# Side-chain replacements in a nanobody directed at phenolic acid decarboxylase PadC

The target is the bacterial phenolic acid decarboxylase PadC: MPHGLVGKRIKYRYANGWEYQVYYESEQKVSYEVISGPFAGRRAYQVTCSREVAPNIFMVGWYEETGTVVVQTVNLNAMEVTGFVAFPRWVFDNPALTHGNKDDDLPRLMHMRETMPDAPREIVFEVARIFSVETSIGGEHEKV

The starting binder is a nanobody (VHH) of 112 residues: EVQLVESGGGLVQAGGSLRLSCVASGIIVSKHIIAWYRQPPGNERDWVATIFRKSINYADSVKGRFTVSRDNAKNTLYLQMNSLEPEDTATYYCWDQRHQIWGQGTLVTVSS

A model of the two together, with the target as the first chain:
């Protein structure tokens, strides 16, 4: 049985005002859109590791085509996401270079991941408030 | 060392305006995630606005009334507060996310 986060589309906003919409398609796949903040307009999908670590609390981790590493804990009891994000130096310093969507920009992003300055990474470790949770009806997948 | 110093607070009548300043040292404000927060008397700090690069985000409660700007030559952030309401009464802080550093705060009192 997939864990209880699968099939959910959530919207959450960090204390700094940055907002995201994430669809947890399977235990191994998410897709998302960055709604506000310096990375706004970015759309991507990611291969994930995810599991329920306590009732209604999930840990999800992924490694992006930009080189960004994300680990999040999604707590549906408290309606919070705790995000740990390790940005490559080039990503944090140049958010606009990551705009667009993954399907259209993958070769460019992978090239930059391999060639642009990675260190020192910028670590962001913050809590976001979940303000929307929707369950998707099966059979349709979000393209990114 | 990193320091943030707020100024420009004071007493103002409802409907009035104030401009707050946050002068930074030890960081370059254009390269950091910097936010304005406020703490109403007897309450927790509330997020007001964040600036990073060209991105500025506002809390719903201040959108359209408050404006953040930056003067890179003076390494200073500003919070322009218009159409002030008694509910805006608070101590206003700037905050550097990277270092988790707060300023000392500047008190804004809005009278009816």

The site on PadC combines a nonpolar patch, formed by Trp18, Pro38 and Phe92, with the segment from Ala15 to Gly17 and the acidic residues Asp93, Glu122 and Glu126. The nanobody meets it with its framework and its three complementarity-determining regions (CDRs). All structures and binding effects described here are computed, and none has been measured.

Each mutant is made from the best design so far, called the parent, and compared with it. Residues are numbered sequentially along each chain, without an antibody numbering scheme.

## 1. Aspartate in place of Phe52

With aspartate in place of Phe52 in CDR2, predicted affinity falls far below the parent's. The phenylalanine lies against Trp18, Pro38 and Phe92 of the target, whereas the mutant cannot be placed reliably. Aspartate probably fails because it removes the ring and brings a charge, costly to strip of water, into a nonpolar patch.

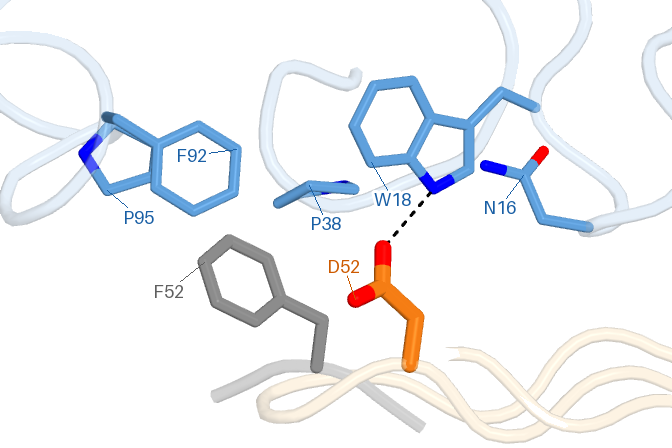
Aspartate (orange) in place of binder Phe52 (gray), with target residues including Trp18, Pro38 and Phe92 in blue. Here and below, any dashes link polar atoms that lie close in one sampled model; the text counts only contacts that most of the models share.

## 2. Arginine in place of Ser55

Carrying arginine in place of Ser55 in CDR2, the nanobody is predicted to bind much more weakly than the parent. Serine rests on the target's Pro38, and with arginine no dependable binding arrangement emerges. A long, charged side chain may be hard to accommodate against this target loop.

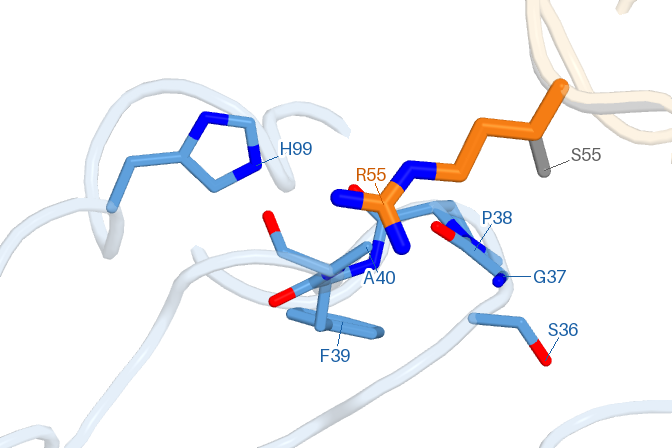
Arginine in place of Ser55, laid onto the parent's pose, near target Gly37, Pro38 and Phe39.

## 3. Tyrosine in place of Asn57

Tyrosine in place of Asn57, also in CDR2, seems to hurt modelled binding severely. The asparagine only grazes the target's Asn16, Gly17, Trp18, Ser36 and Gly37, and the mutant's position is uncertain. Such light contact need not mean that there is room for an aromatic ring.

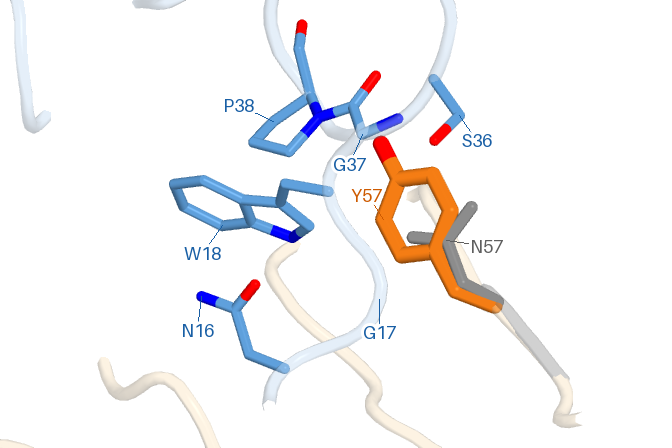
Tyrosine in place of Asn57, laid onto the parent's pose, near target Trp18, Ser36 and Gly37.

## 4. Phenylalanine in place of Ile33

For the mutant with phenylalanine in place of Ile33 in CDR1, computed affinity drops steeply. Isoleucine sits against the target's Trp18 and Phe92, but the mutant yields no trustworthy complex. Both side chains are hydrophobic, so the likelier difficulty is the size and flat shape of the ring.

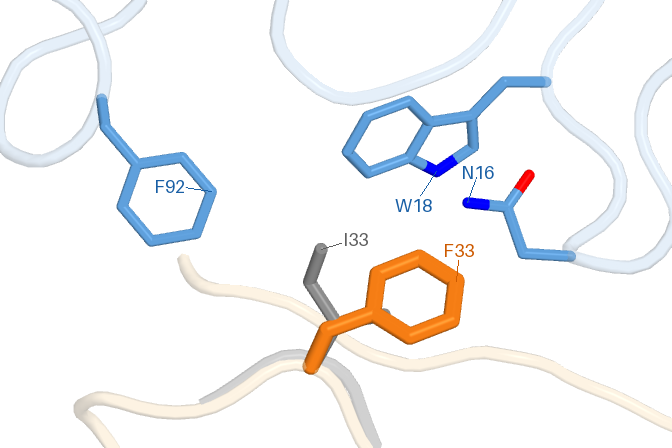
Phenylalanine in place of Ile33, laid onto the parent's pose, near target Trp18 and Phe92.

## 5. Threonine in place of Ser55

With threonine in place of Ser55, the nanobody is expected to bind about as well as the parent. Threonine keeps the contact with the target's Pro38 and also touches Gly37. It preserves the hydroxyl, and its extra methyl group appears to be tolerated without benefit, so serine stays.

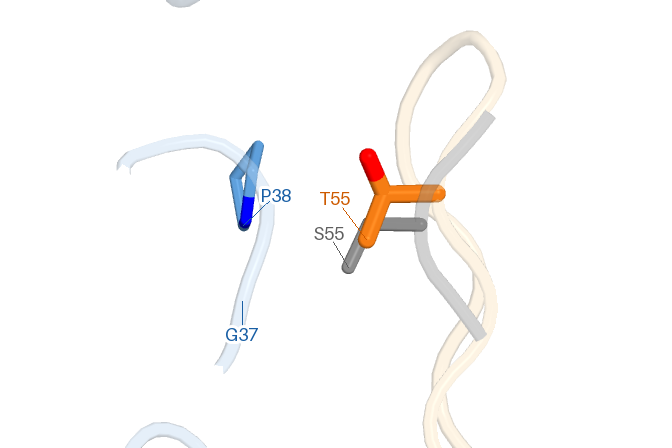
Threonine in place of Ser55, with target Gly37 and Pro38.

## 6. Lysine in place of Arg98

Lysine in place of Arg98 in CDR3 appears to help predicted binding. Lysine retains the salt bridge to the target's Glu122 and now also lies against that residue, while the binder's Trp47 loses contact with target Ala15. The more compact charged group may fit better beside the glutamate. This mutant becomes the parent.

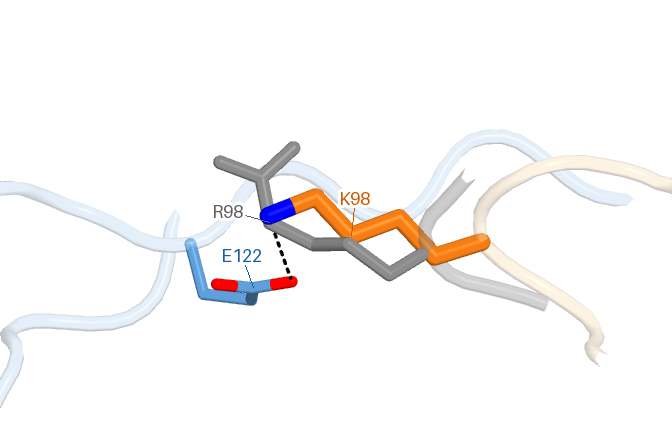
Lysine in place of Arg98, with target Glu122.

## 7. Asparagine in place of Ser55

With asparagine in place of Ser55, predicted affinity stays about level. Asparagine still meets the target's Pro38, and it also touches Gly37 and hydrogen-bonds to its backbone. Elsewhere, the binder's Trp95 settles against target Ala15 and Asn16. These additions bring no clear gain, perhaps partly because the new hydrogen bond only replaces one to water, and the parent is retained.

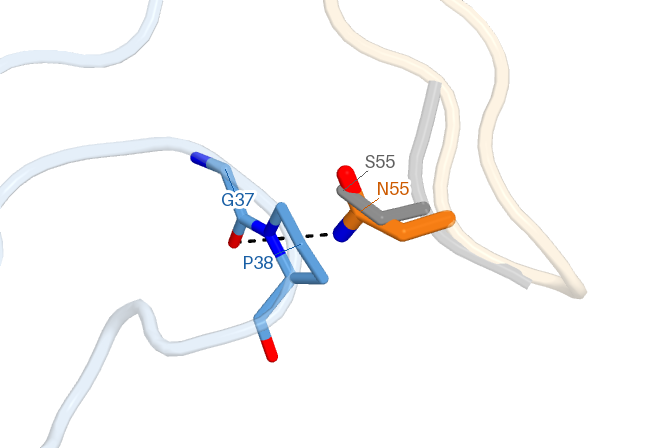
Asparagine in place of Ser55, with target Gly37 and Pro38.

## 8. Glutamate in place of Arg53

Carrying glutamate in place of Arg53 in CDR2, the nanobody is predicted to be a far weaker binder. The arginine lies against the target's Asp93 in a salt bridge, although it is also near the like charge of target Arg89. The mutant has no well-defined placement. Any relief from Arg89 is probably outweighed by losing the bridge and facing Asp93 with another acid.

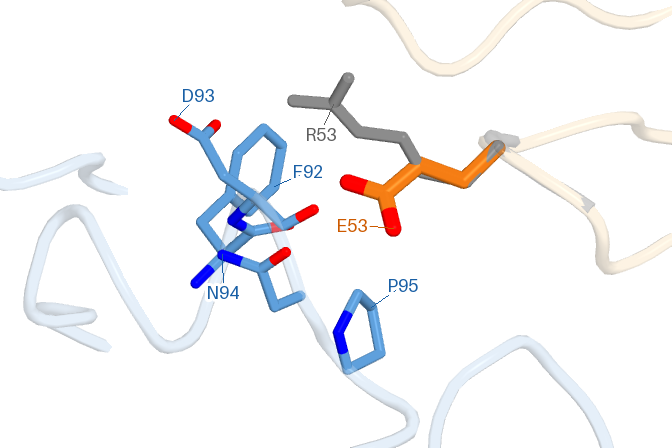
Glutamate in place of Arg53, laid onto the parent's pose, near target Phe92 and Asp93.

## 9. Methionine in place of Ser55

Methionine in place of Ser55 looks very harmful to computed binding. The parent's serine touches target Pro38, while the mutant finds no reliable fit. Methionine is uncharged yet fares as arginine does, which suggests that length alone can be a problem here.

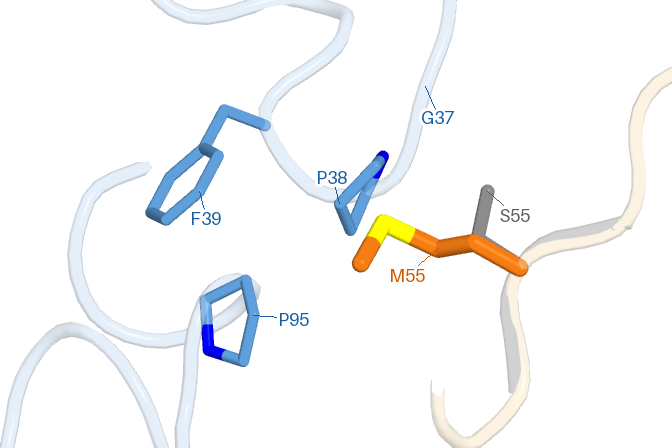
Methionine in place of Ser55, laid onto the parent's pose, near target Gly37, Pro38 and Phe39.

## 10. Aspartate in place of Asn57

For the mutant with aspartate in place of Asn57, predicted affinity rises. Where asparagine merely brushes the target's Trp18, Ser36 and Gly37, aspartate forms a hydrogen bond to the Gly37 backbone. The binder's Trp95 also gains contact with target Ala15 and Asn16, although the same gain accompanies asparagine at position 55 without benefit. The likelier cause is the carboxylate, a stronger hydrogen-bond acceptor of nearly the same size. Asp57 is carried forward with Lys98.

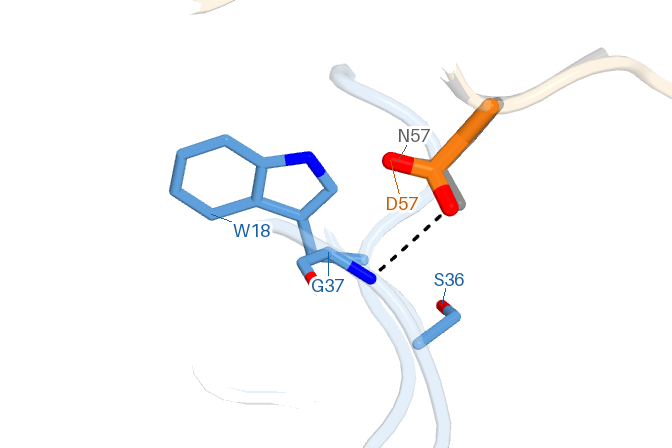
Aspartate in place of Asn57, with target Trp18, Ser36 and Gly37.

## 11. Aspartate in place of Gln100

With aspartate in place of Gln100 in CDR3, the nanobody is expected to bind more strongly than the parent. Glutamine hydrogen-bonds to the target's Glu126, whereas aspartate makes no persistent contact with the target. The contacts therefore do not explain the improvement. Asp100 joins Asp57 and Lys98 in the parent.

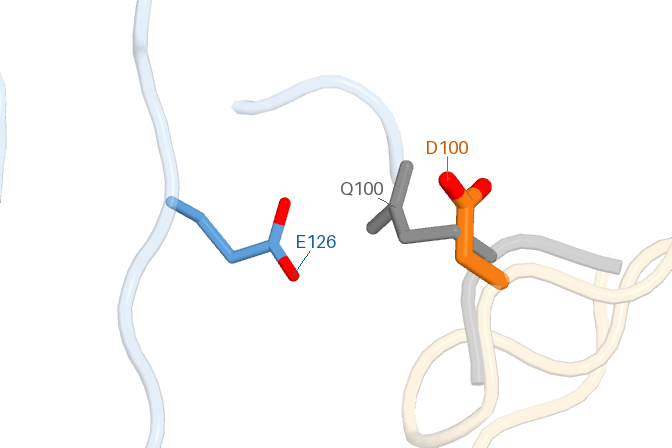
Aspartate in place of Gln100, with target Glu126.

## 12. Isoleucine in place of Ser55

Isoleucine in place of Ser55 seems to damage modelled binding badly. Serine's contact with target Pro38 gives way to an uncertain complex. Threonine also branches at the β-carbon and is tolerated, so greater bulk or the missing polar group is a more plausible cause than branching.

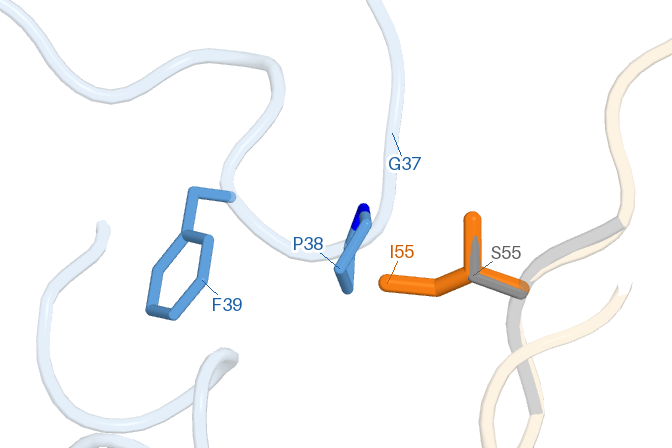
Isoleucine in place of Ser55, laid onto the parent's pose, near target Gly37, Pro38 and Phe39.

## 13. Tyrosine in place of Arg53

With tyrosine in place of Arg53, computed affinity falls sharply. Arginine rests on the target's Asp93 and pairs with its charge, and the mutant cannot be positioned with confidence. Since a neutral ring fails as an acid does, this position probably needs its positive charge.

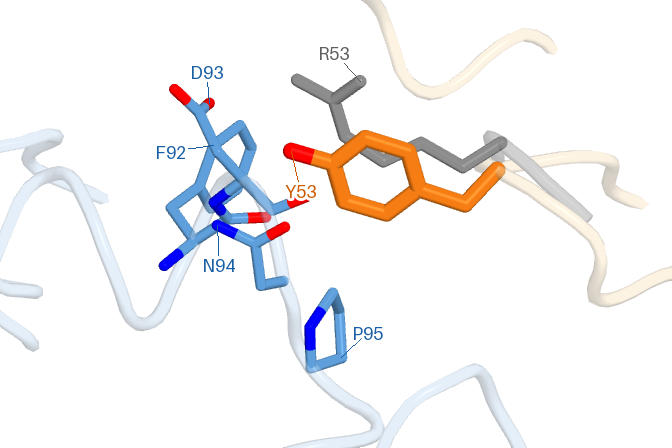
Tyrosine in place of Arg53, laid onto the parent's pose, near target Phe92 and Asp93.

## 14. Tyrosine in place of Asp57

Carrying tyrosine in place of Asp57, the nanobody is predicted to bind far less well. In this parent, aspartate hydrogen-bonds to the target's Trp18 as well as the Gly37 backbone. Tyrosine again leaves no credible bound arrangement. Its failure in place of either asparagine or aspartate points to excess bulk, in addition to the lost bonds.

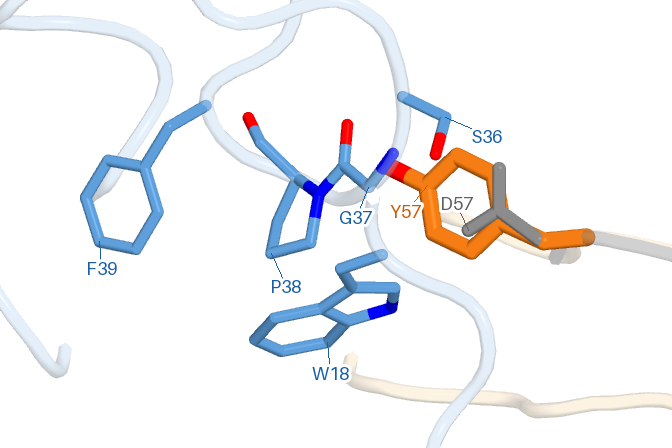
Tyrosine in place of Asp57, laid onto the parent's pose, near target Trp18, Ser36 and Gly37.

## 15. Glycine in place of Thr50

Glycine in place of Thr50 in CDR2 appears to weaken predicted binding greatly. Threonine hydrogen-bonds to the backbone of target Asn16 and fits against both Asn16 and Trp18, while the mutant's placement is unresolved. Removing the side chain probably leaves a gap and may also loosen the start of CDR2.

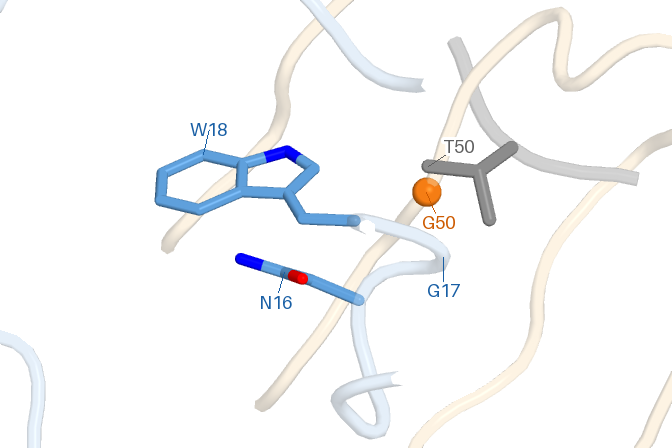
Glycine in place of Thr50, with target Asn16, Gly17 and Trp18.

## 16. Glycine in place of Ser55

For the mutant with glycine in place of Ser55, modelled affinity is far below the parent's. The side chain that touches target Pro38 is gone, and no convincing complex results. Smallness is evidently not sufficient: a short side chain may be needed to meet the proline or to restrain the binder's loop.

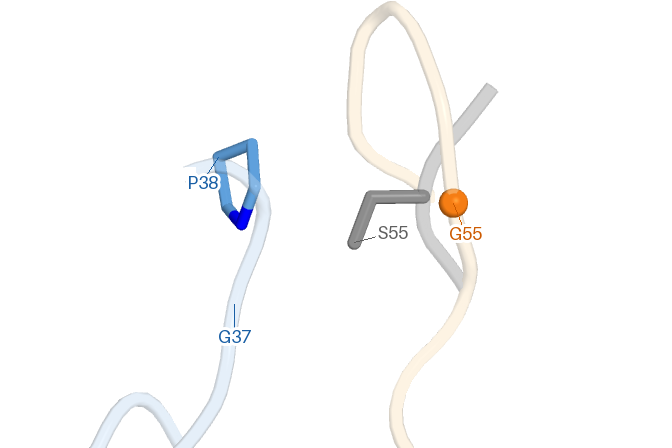
Glycine in place of Ser55, laid onto the parent's pose, near target Gly37 and Pro38.

## 17. Asparagine in place of Lys98

With asparagine in place of Lys98, the nanobody is expected to be a much weaker binder. Asparagine still reaches the target's Glu122, but a hydrogen bond replaces the salt bridge, and the binder's Thr50 loses contact with target Trp18. A neutral amide seems a poor substitute for the charge that both lysine and arginine supply. Lysine is kept.

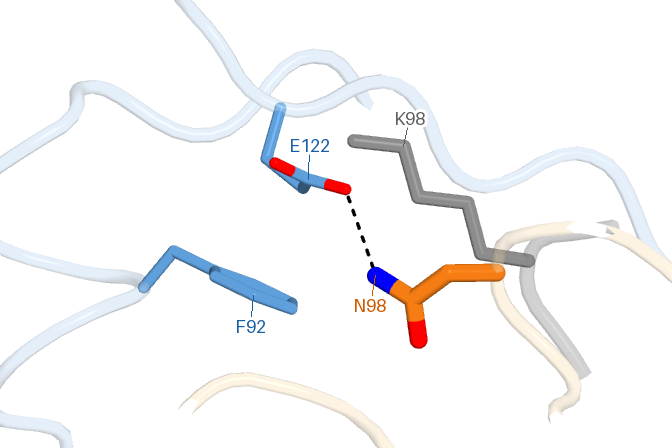
Asparagine in place of Lys98, with target Phe92 and Glu122.

## The final design and the preferences of the site

The best design carries aspartate in place of Asn57, lysine in place of Arg98 and aspartate in place of Gln100: EVQLVESGGGLVQAGGSLRLSCVASGIIVSKHIIAWYRQPPGNERDWVATIFRKSIDYADSVKGRFTVSRDNAKNTLYLQMNSLEPEDTATYYCWDQKHDIWGQGTLVTVSS

It is predicted to bind far better than the starting nanobody, and its interface is modelled with confidence.

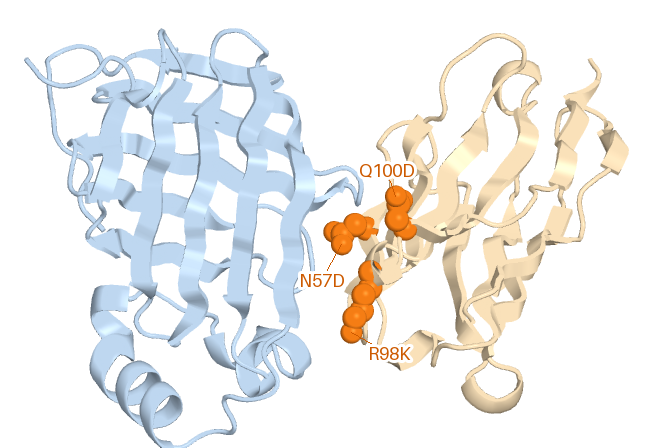
The whole final complex, with the target pale blue, the binder pale orange and the binder's Asp57, Lys98 and Asp100 side chains as orange spheres.

The predictions favor a closely fitted hydrophobic center, with the binder's Ile33 and Phe52 against target Trp18 and Phe92, and Phe52 also against Pro38. Beside it, binder Thr50 bonds to the backbone of target Asn16. The binder's Tyr37, Trp47, Trp95 and Gln97 also engage the target from Ala15 to Gly17, although no replacement tests their importance.

Along the target's Gly37 and Pro38, short polar side chains are favored. Aspartate is the best of those tried at binder position 57, while serine, threonine and asparagine serve about equally at 55. Target Asp93 and Glu122 are best met by positive charges, arginine at binder position 53 and lysine at 98. Aspartate is preferred to glutamine at 100, for no reason evident in the contacts.

The same predictions argue against an aromatic ring at binder position 33 or 57, an acid at 52, long or bulky side chains at 55, glycine at 50 or 55, and loss of the positive charge at 53 or 98.